# Notebook: A Nanobody Against a Neisseria AhpC/TSA Family Antioxidant

## Target, site and starting sequence

The target was an AhpC/TSA family antioxidant from Neisseria, and the sequence used may be a single domain of it. Proteins of this family help cells dispose of peroxides.

Target sequence: MMKKLMMLLAAVCAAQVPAADLQDWKSSKPQNFRALPGQVKVVNIWATWCAPCRKEMPAMSAWYQKQDKKKVSLVGVAIDKRESIGQFLQKTPVVYPVWHYSGNDSRAFMKTLGNQFGGVPYTVVYADKCDKRQNIAGEVNAAKLDEAVKAVRMQCKLG

The site combined several surfaces. W49 and C50 sat in a loop that ran into a helix at A51 and P52. I79 lay nearby, S106 and M110 came from another helix, and the loop from F117 to P121 crossed the middle. R133, Q134, N135, A137 and G138 formed one edge, with K144 close by. Much of the surface was nonpolar, but it also offered exposed backbone for hydrogen bonding, and the edge near R133 and K144 carried positive charge.

The binder was a nanobody, a single antibody domain that reaches its target mainly through three loops, the CDRs. Its residues are numbered sequentially along the chain shown.

Starting nanobody sequence: QVQLQESGGGLVQPGGSLRLSCSASGSTSRIKSMGWYRQALGKQRELVANIHNNGRTKYIDSVKGRFTISRDNAKNMVYLQMNSLKPEDTAVYFCNANTKTSPTSDATIQYWGQGTQVTVSS

Predicted structure:
């Protein structure tokens, strides 16, 4: 009983980033990871100045199009200037939501996601109310995303 | 862009030693740290050891005292001396470099080698 309550509190750690620091890139409206609709949440940290980040984005976009949006959410969180994000996405659009990290300490933000060295690209796959997650440092592709989602579904007992 | 090439992997008996090497080429002046990760079959890639450009090192607990990371800045090389190897050290070992690319952010770009297999078999 206390163990389950502690697990619920631990699962909220990713949601402890101040909402004002995560914004929709276009509207600037505050965003929250817990509001993402998918049972499994895929959070990709990237930037427009990051060549390997840009390289993986078409594959992530195509992968996301094939997902059941009630089962899987994908969001790209850019650690970049808002105008740079907009300029890039005009030329290279993606079909998944893109958020802007507007805070002033991106390294601390990334540490809350398990990214000790603050490197991009970085992908976290998790489910609310579950302490099991998959952390992927470096580029992803459809196969790695499928594996990580399957692992989280299995480990977190999601059907 | 940074390119990384690993060497030195192989098959060794428990208690044995191996020395992994990684050469960095390309835009190496922006490297802030280099290190080694490993991935055992069916497991997530995990950090093993890291060395910063200021000489600071970090190790995971399971290799502390057995593995030593070192760096030759003139040659853009990083080494992992692995002593007292155990079957649980069996994995693909990946060289990693973290580079600074943005003047307005502390974030880095991570670059990876293709990996070198280390197998510790009794």
């Amino acid at each position: 009983m206390m163990k389950k309550l502690m697990m619920l509190l631990a699962a909220v750690c990713a949601a402890q980033v101040p909402a004002a620091d995560l914004q929709d890139w276009k509207s600037s409206k505050p965003q929250n990871f817990r509001a993402l609709p998918g049972q499994v949440k895929v959070v990709n940290i990237w930037a427009t100045w990051c060549a390997p980040c840009r390289k993986e984005m078409p594959a992530m976009s195509a992968w996301y199009q094939k997902q059941d949006k009630k089962k899987v959410s994908l969001v790209g969180v850019a650690i970049d200037k808002r105008e740079s994000i907009g300029q890039f996405l005009q030329k290279t659009p993606v079909v998944y939501p893109v958020w802007h990290y507007s805070g002033n300490d991106s390294r601390a933000f990334m540490k809350t996601l398990g990214n000790q060295f603050g490197g991009v690209p970085y992908t976290v796959v998790y489910a609310d109310k579950c302490d099991k997650r998959q952390n992927i440092a470096g580029e992803v592709n459809a196969a790695k995303l499928d594996e990580a989602v399957k692992a989280v579904r299995m480990q977190c007992k999601l059907g | 862009q940074v390119q990384l090439q690993e060497s030195g992997g192989g098959l060794v008996q428990p208690g044995g030693s191996l020395r992994l090497s990684c050469s960095a080429s390309g835009s190496t002046s922006r490297i802030k740290s280099m290190g080694w990760y490993r991935q055992a079959l069916g497991k997530q890639r995990e950090l093993v050891a890291n060395i910063h450009n200021n000489g600071r090192t970090k190790y995971i607990d399971s290799v502390k005292g057995r593995f030593t990371i070192s760096r030759d800045n003139a040659k853009n090389m990083v080494y992992l001396q692995m002593n007292s190897l155990k079957p649980e050290d069996t994995a693909v070992y990946f060289c990693n470099a973290n580079t600074k690319t943005s003047p307005t952010s502390d974030a880095t770009i991570q670059y990876w080698g293709q990996g070198t297999q280390v197998t510790v078999s009794s």

In the starting model, CDR3 made most of the contacts. The framework helped: Q44 reached Q134 and N135, L47 lay against F117, and W112 covered A137 and G138. N50 in CDR2 also met F117.

All structures and binding effects described here were computed, not measured in a laboratory. Each variant was built on the parent sequence, meaning the strongest predicted binder up to that point.

## K58D, Q110D, Y111R

This variant carried three mutations. In the nanobody, K58 of CDR2 lightly touched F117 of the target. Q110, in CDR3, lay against G119 and shared a backbone-to-backbone hydrogen bond with V120. Y111, its neighbor, made slight contact with P52.

The variant was predicted to bind far more weakly, so the parent sequence stayed as it was. The model found no reliable placement for D58, D110 or R111, which left no new contacts to interpret. Each mutation altered charge, and that may have suited the site poorly, but the combination could not show which one mattered.

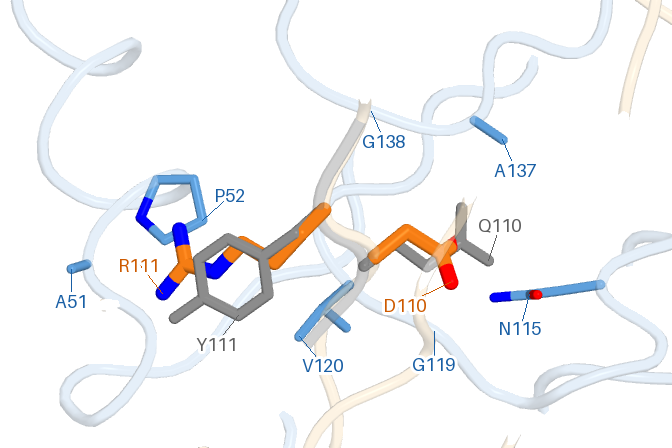
Close-up of Q110D and Y111R laid onto the earlier design's pose, with the old side chains in gray, the new ones in orange and target residues, including P52, G119 and V120, in blue. In every panel, a dashed line is a polar contact in that particular model; the description keeps to bonds found in a majority of the models.

## N53S

N53 sat in CDR2 and had no lasting contact with the target. The mutation exchanged one polar side chain for a smaller one.

Predicted binding was essentially unchanged, and the parent sequence was kept. S53 made no lasting contact either, which probably explains why the exchange mattered so little.

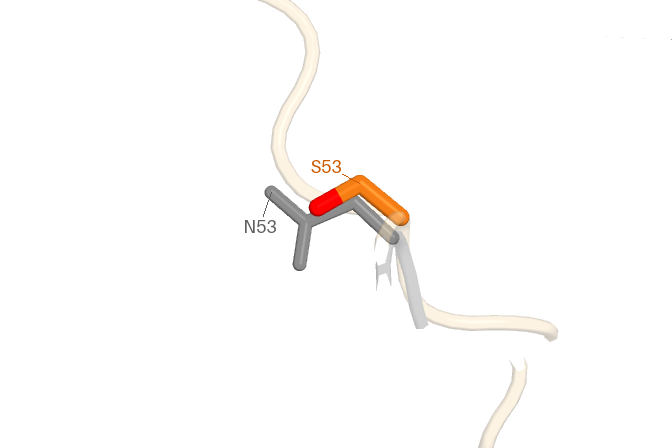
Close-up of N53S, with no target residue near enough to be drawn.

## S102R, A107S, I109T

All three mutations fell in CDR3. S102 rested against W49, A107 against W49 and I79, and I109 against W49, C50 and P52. Together these nanobody residues covered much of the nonpolar surface around the target's tryptophan.

The variant was expected to be a much weaker binder and was not carried forward. None of the new residues had a trustworthy position in the model. A likely reason is that the mutations brought charge or added polarity to a largely nonpolar area, though their separate effects remained unknown.

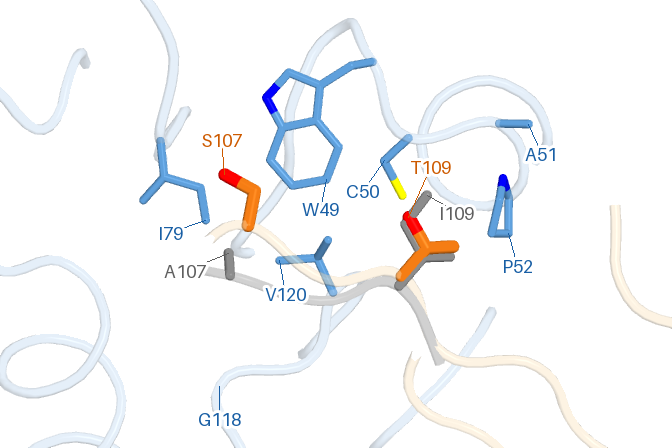
Close-up of I109T and A107S laid onto the earlier design's pose, near W49, C50, P52 and I79 of the target.

## Y111R

Here Y111R was tested alone. The parent tyrosine, near the end of CDR3, made light contact with P52 of the target.

This single mutation was predicted to weaken binding, and the parent sequence remained in place. R111 could not be placed with confidence. Arginine is charged and lacks an aromatic ring, so it may have been a poor substitute beside a proline.

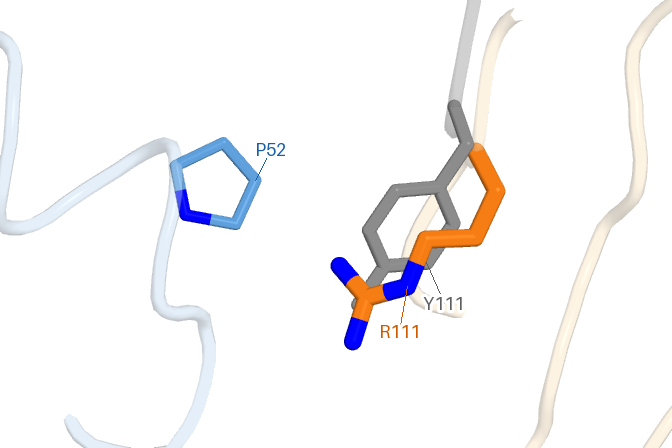
Close-up of Y111R beside P52 of the target.

## Y111N

The same position was tested with asparagine, which is smaller than tyrosine, uncharged and polar. The residue being replaced was again the Y111 that lightly met P52.

The variant was expected to be a weaker binder, and the parent sequence did not change. N111 also lacked a dependable pose. Since the charged and the uncharged replacement both fell short, loss of the aromatic ring is a plausible shared cause.

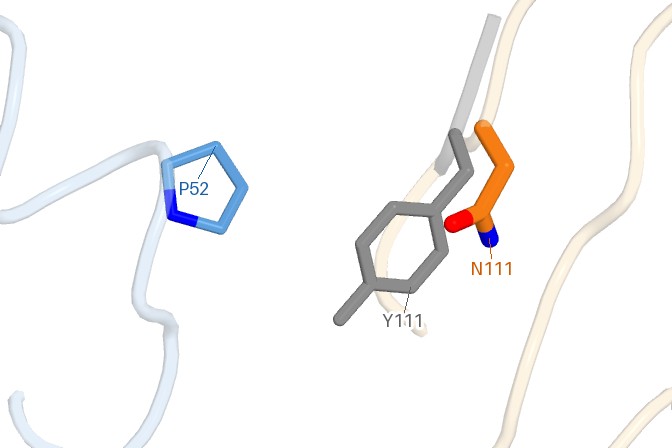
Close-up of Y111N beside P52 of the target.

## T101V, A107S, Q110D

These mutations were spread along CDR3. T101 made slight contact with W49, and A107 lay against W49 and I79. Q110 covered G119 and paired with V120 through the backbone.

Predicted binding fell sharply, and the parent sequence was retained. The model gave no firm position for V101, S107 or D110. A107S added polarity beside nonpolar residues and Q110D added a negative charge; either may have contributed, but this variant could not separate them.

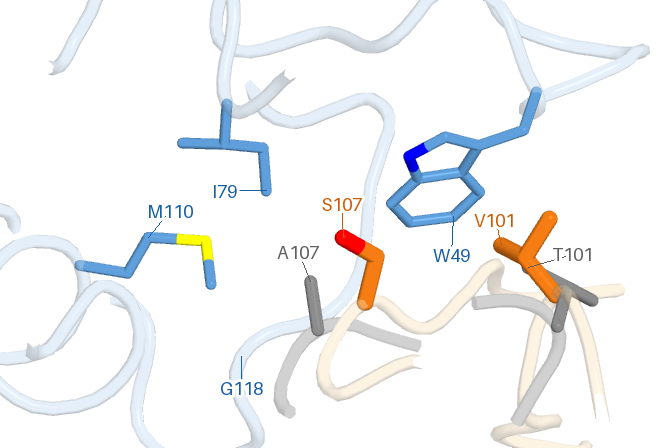
Close-up of A107S and T101V laid onto the earlier design's pose, near W49, I79, M110 and G118 of the target.

## T108Y

T108 sat at the center of the CDR3 contact. Its backbone formed hydrogen bonds with the backbone of G118 and V120, and its side chain made another to the backbone of G118. The mutation replaced this small polar residue with a large aromatic one.

The variant was predicted to strengthen binding by a wide margin, and it became the new parent sequence. Y108 kept the backbone pairing with G118 and V120 but not the side-chain hydrogen bond. Q44 no longer lay against Q134, nor W112 against G138. The listed contacts therefore do not explain the gain, although tyrosine's larger aromatic surface may have suited this region.

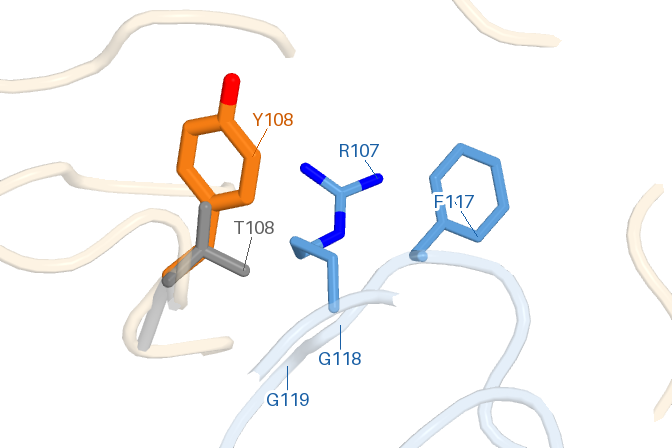
Close-up of T108Y near R107, F117, G118 and G119 of the target.

## Y108R

This variant placed arginine at position 108, where the parent tyrosine paired with G118 and V120 through its backbone.

It was expected to be a far weaker binder, so Y108 stayed in the parent sequence. R108 kept the backbone pairing with V120 but lost the one with G118, and its positive charge lay close to the target's R107. Elsewhere, Q44 lost its hydrogen bond to the backbone of R133. Repulsion between the two arginines probably contributed.

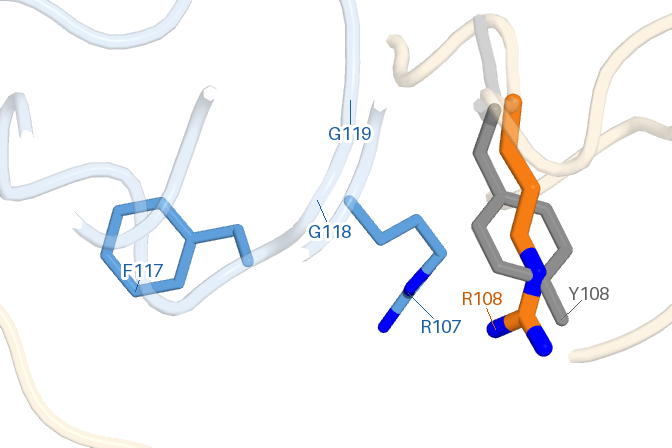
Close-up of Y108R near R107, F117, G118 and G119 of the target.

## A107G

In the parent sequence, A107 rested against W49 of the target. Glycine removed its small side chain altogether.

The mutation was predicted to weaken binding severely, and alanine was retained. G107 had no reliable pose. Losing alanine's small nonpolar side chain beside W49 may have been costly, as may glycine's greater backbone flexibility.

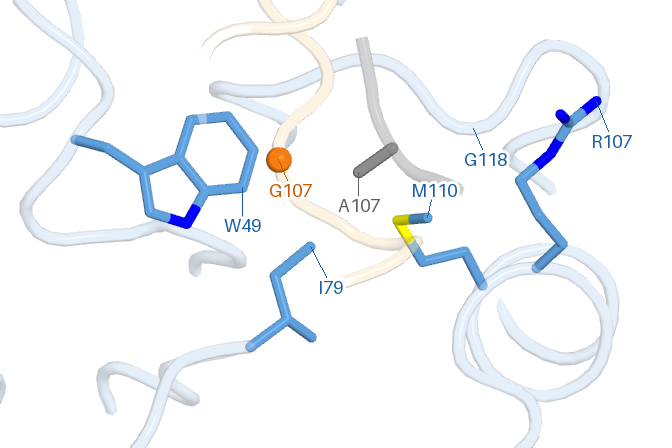
Close-up of A107G laid onto the earlier design's pose, near W49, I79, R107, M110 and G118 of the target.

## D106Q, I109V, Y111F

Three CDR3 positions changed together. D106 lay against the target's R107 and formed a hydrogen bond to it through its own backbone, but its negative charge was also close to D105 of the target. I109 covered W49, C50 and P52, while Y111 lay against P52.

The combination was expected to be a stronger binder and became the parent sequence. Q106 made only light contact with S106, R107 and M110. V109 preserved the contacts with W49, C50 and P52, and F111 stayed against P52. Removing the like charge near D105 may have helped, but the gain belongs to the set, not to any one mutation.

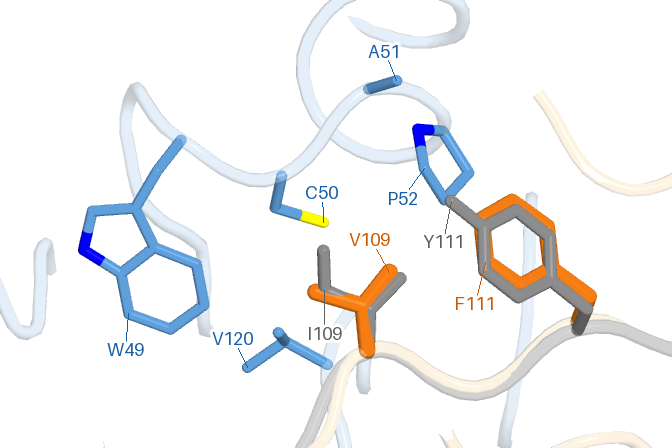
Close-up of I109V and Y111F near W49, C50, A51, P52 and V120 of the target.

## Y108T, V109I, Q110D

This variant changed three consecutive residues. In the parent sequence, Y108 lay against F117 and paired with G118 and V120 through its backbone. V109 covered W49, C50 and P52. Q110 touched F117 and G119 and shared a backbone hydrogen bond with V120.

Binding was predicted to be much weaker, and none of the mutations was kept. T108, I109 and D110 all lacked a confident placement. Loss of the large aromatic side chain and the added negative charge are both possible causes, but the result did not distinguish them.

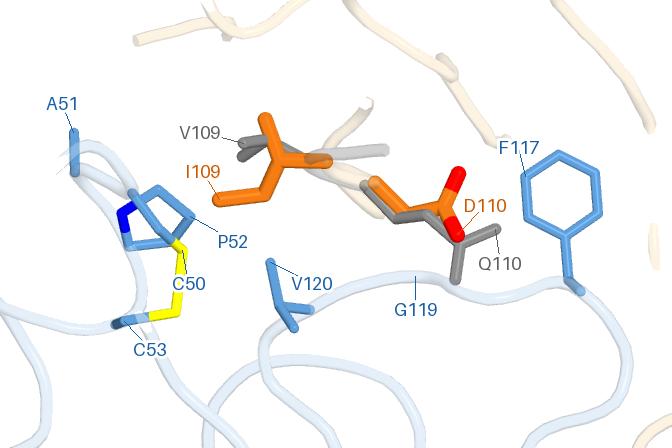
Close-up of Q110D and V109I laid onto the earlier design's pose, near C50, P52, F117, G119 and V120 of the target.

## Y108G

Glycine replaced Y108 alone. The tyrosine had covered F117 and formed backbone hydrogen bonds with G118 and V120.

The variant was expected to bind far more weakly, and the parent sequence was left intact. No trustworthy pose emerged for G108. With no side chain, glycine could not cover F117, which probably accounts for part of the loss.

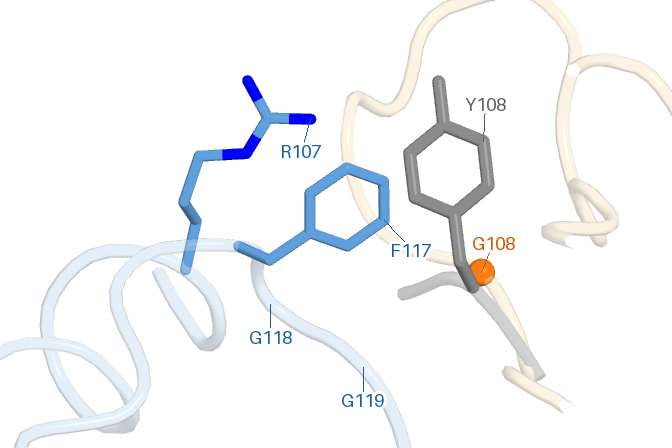
Close-up of Y108G laid onto the earlier design's pose, near R107, F117, G118 and G119 of the target.

## S105H

S105 was a small polar residue in CDR3 that made slight contact with W49 of the target. Histidine brought a larger, aromatic side chain.

This mutation was predicted to strengthen binding, and H105 entered the parent sequence. H105 lay more fully against W49. Nearby, Q106 gained hydrogen bonds to S106, one of them through its backbone, and Q44 again rested against Q134. Contact between the aromatic rings of H105 and W49 is a reasonable explanation for at least part of the gain.

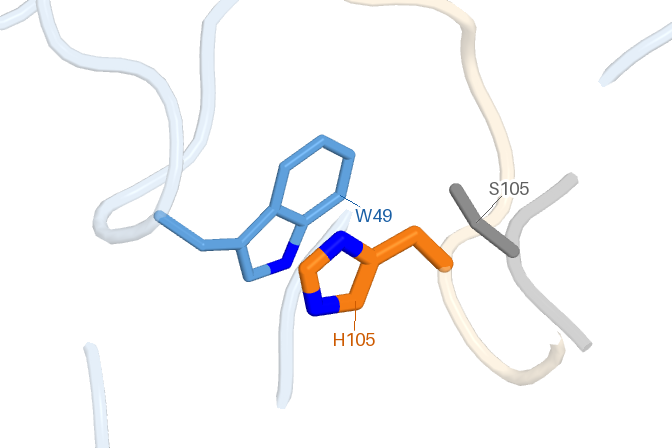
Close-up of S105H near W49 of the target.

## Q106V, A107M, Y108F

These mutations covered three neighboring CDR3 residues. Q106 lay against S106 of the target and formed hydrogen bonds to it. A107 touched M110 and V120. Y108 covered F117 and paired with G118 and V120 through its backbone.

The variant was expected to be a much weaker binder, and the parent sequence was kept. V106 only grazed S106 and R107, without the hydrogen bonds. M107 reached W49 and I79 as well as M110 and V120, while F108 kept its backbone pairing with V120 but not with G118. Q44 also moved away from Q134. Valine's inability to replace glutamine's polar side chain may have contributed, but the mutations were not separated.

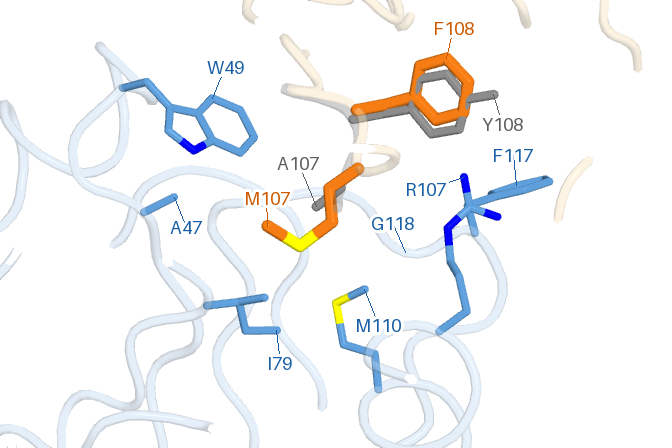
Close-up of A107M and Y108F near W49, I79, M110, F117 and G118 of the target.

## Y108H

Histidine replaced Y108, which had covered F117 and paired with the backbone of G118 and V120.

Predicted binding dropped sharply, so tyrosine remained. The modelled nanobody settled in a different pose, where H108 lay against P52 and formed a hydrogen bond to E139 through its own backbone. Histidine is smaller and more polar than tyrosine, and may not have supported the original arrangement.

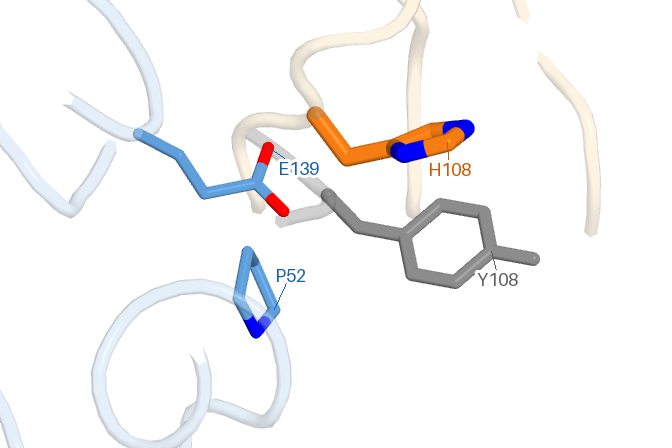
Close-up of Y108H, with the old binder laid onto the new pose, near P52 and E139 of the target.

## V109M

V109 was a compact nonpolar residue resting against W49, C50 and P52 of the target. Methionine was also nonpolar, but longer and more flexible.

The mutation was predicted to weaken binding greatly, and V109 was retained. The pose shifted again, leaving M109 against G119, V120, A137 and G138. The longer side chain may not have fitted the space that valine occupied.

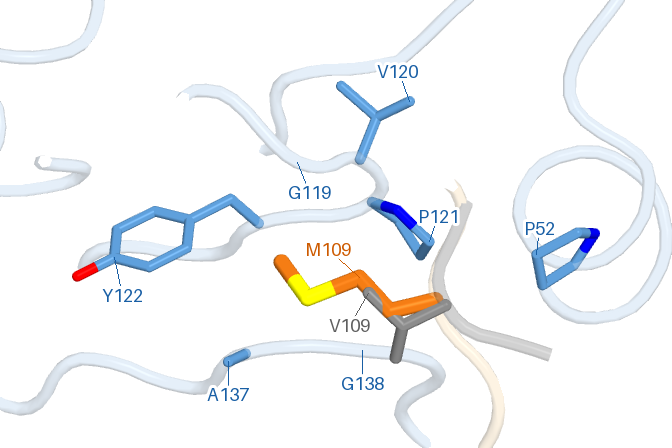
Close-up of V109M, with the old binder laid onto the new pose, near G119, V120, A137 and G138 of the target.

## The overall best design

The strongest predicted binder was the parent sequence that had gained S105H. It differed from the starting nanobody by S105H, D106Q, T108Y, I109V and Y111F, and was expected to bind far more strongly than that starting point. Its modelled interface was well defined.

Final nanobody sequence: QVQLQESGGGLVQPGGSLRLSCSASGSTSRIKSMGWYRQALGKQRELVANIHNNGRTKYIDSVKGRFTISRDNAKNMVYLQMNSLKPEDTAVYFCNANTKTSPTHQAYVQFWGQGTQVTVSS

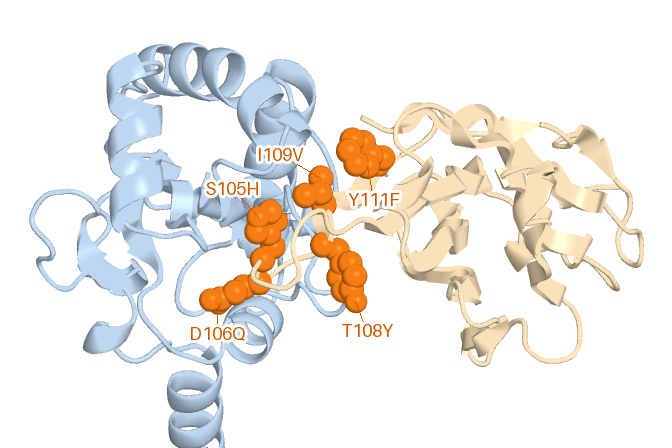
The whole final complex, with the target in pale blue, the nanobody in pale orange and the side chains that differ from the start as orange spheres.

## What this target wants from a binder

The predictions favored a CDR3 that covered the nonpolar surface around W49, P52 and F117 while pairing with the backbone of G118 and V120. Position 108 was the clearest case. Tyrosine greatly outperformed threonine there, while arginine, glycine and histidine were each much worse alone. Phenylalanine was tried only in a group, so the value of tyrosine's hydroxyl remained unsettled.

Position 109 favored a compact nonpolar residue: isoleucine and valine both appeared in parent sequences, whereas methionine alone was harmful. At 107, alanine was preferred to glycine; serine and methionine appeared only in unsuccessful combinations. Position 111 favored an aromatic residue against P52, since arginine and asparagine each weakened predicted binding, while phenylalanine was accepted within a stronger combination.

At 105, histidine against W49 was favored over serine. At 106, glutamine suited the final model, where it formed hydrogen bonds to S106, but its own contribution was never isolated. Q110 is best kept, with some doubt, because aspartate failed there only alongside other mutations.

The predictions advise against placing positive charge near the target's R107, or trading the nonpolar or aromatic CDR3 contacts for polar ones. Q44 and W112 supported the edge formed by R133 to G138, but neither was mutated, so their importance is only suggested by their contacts.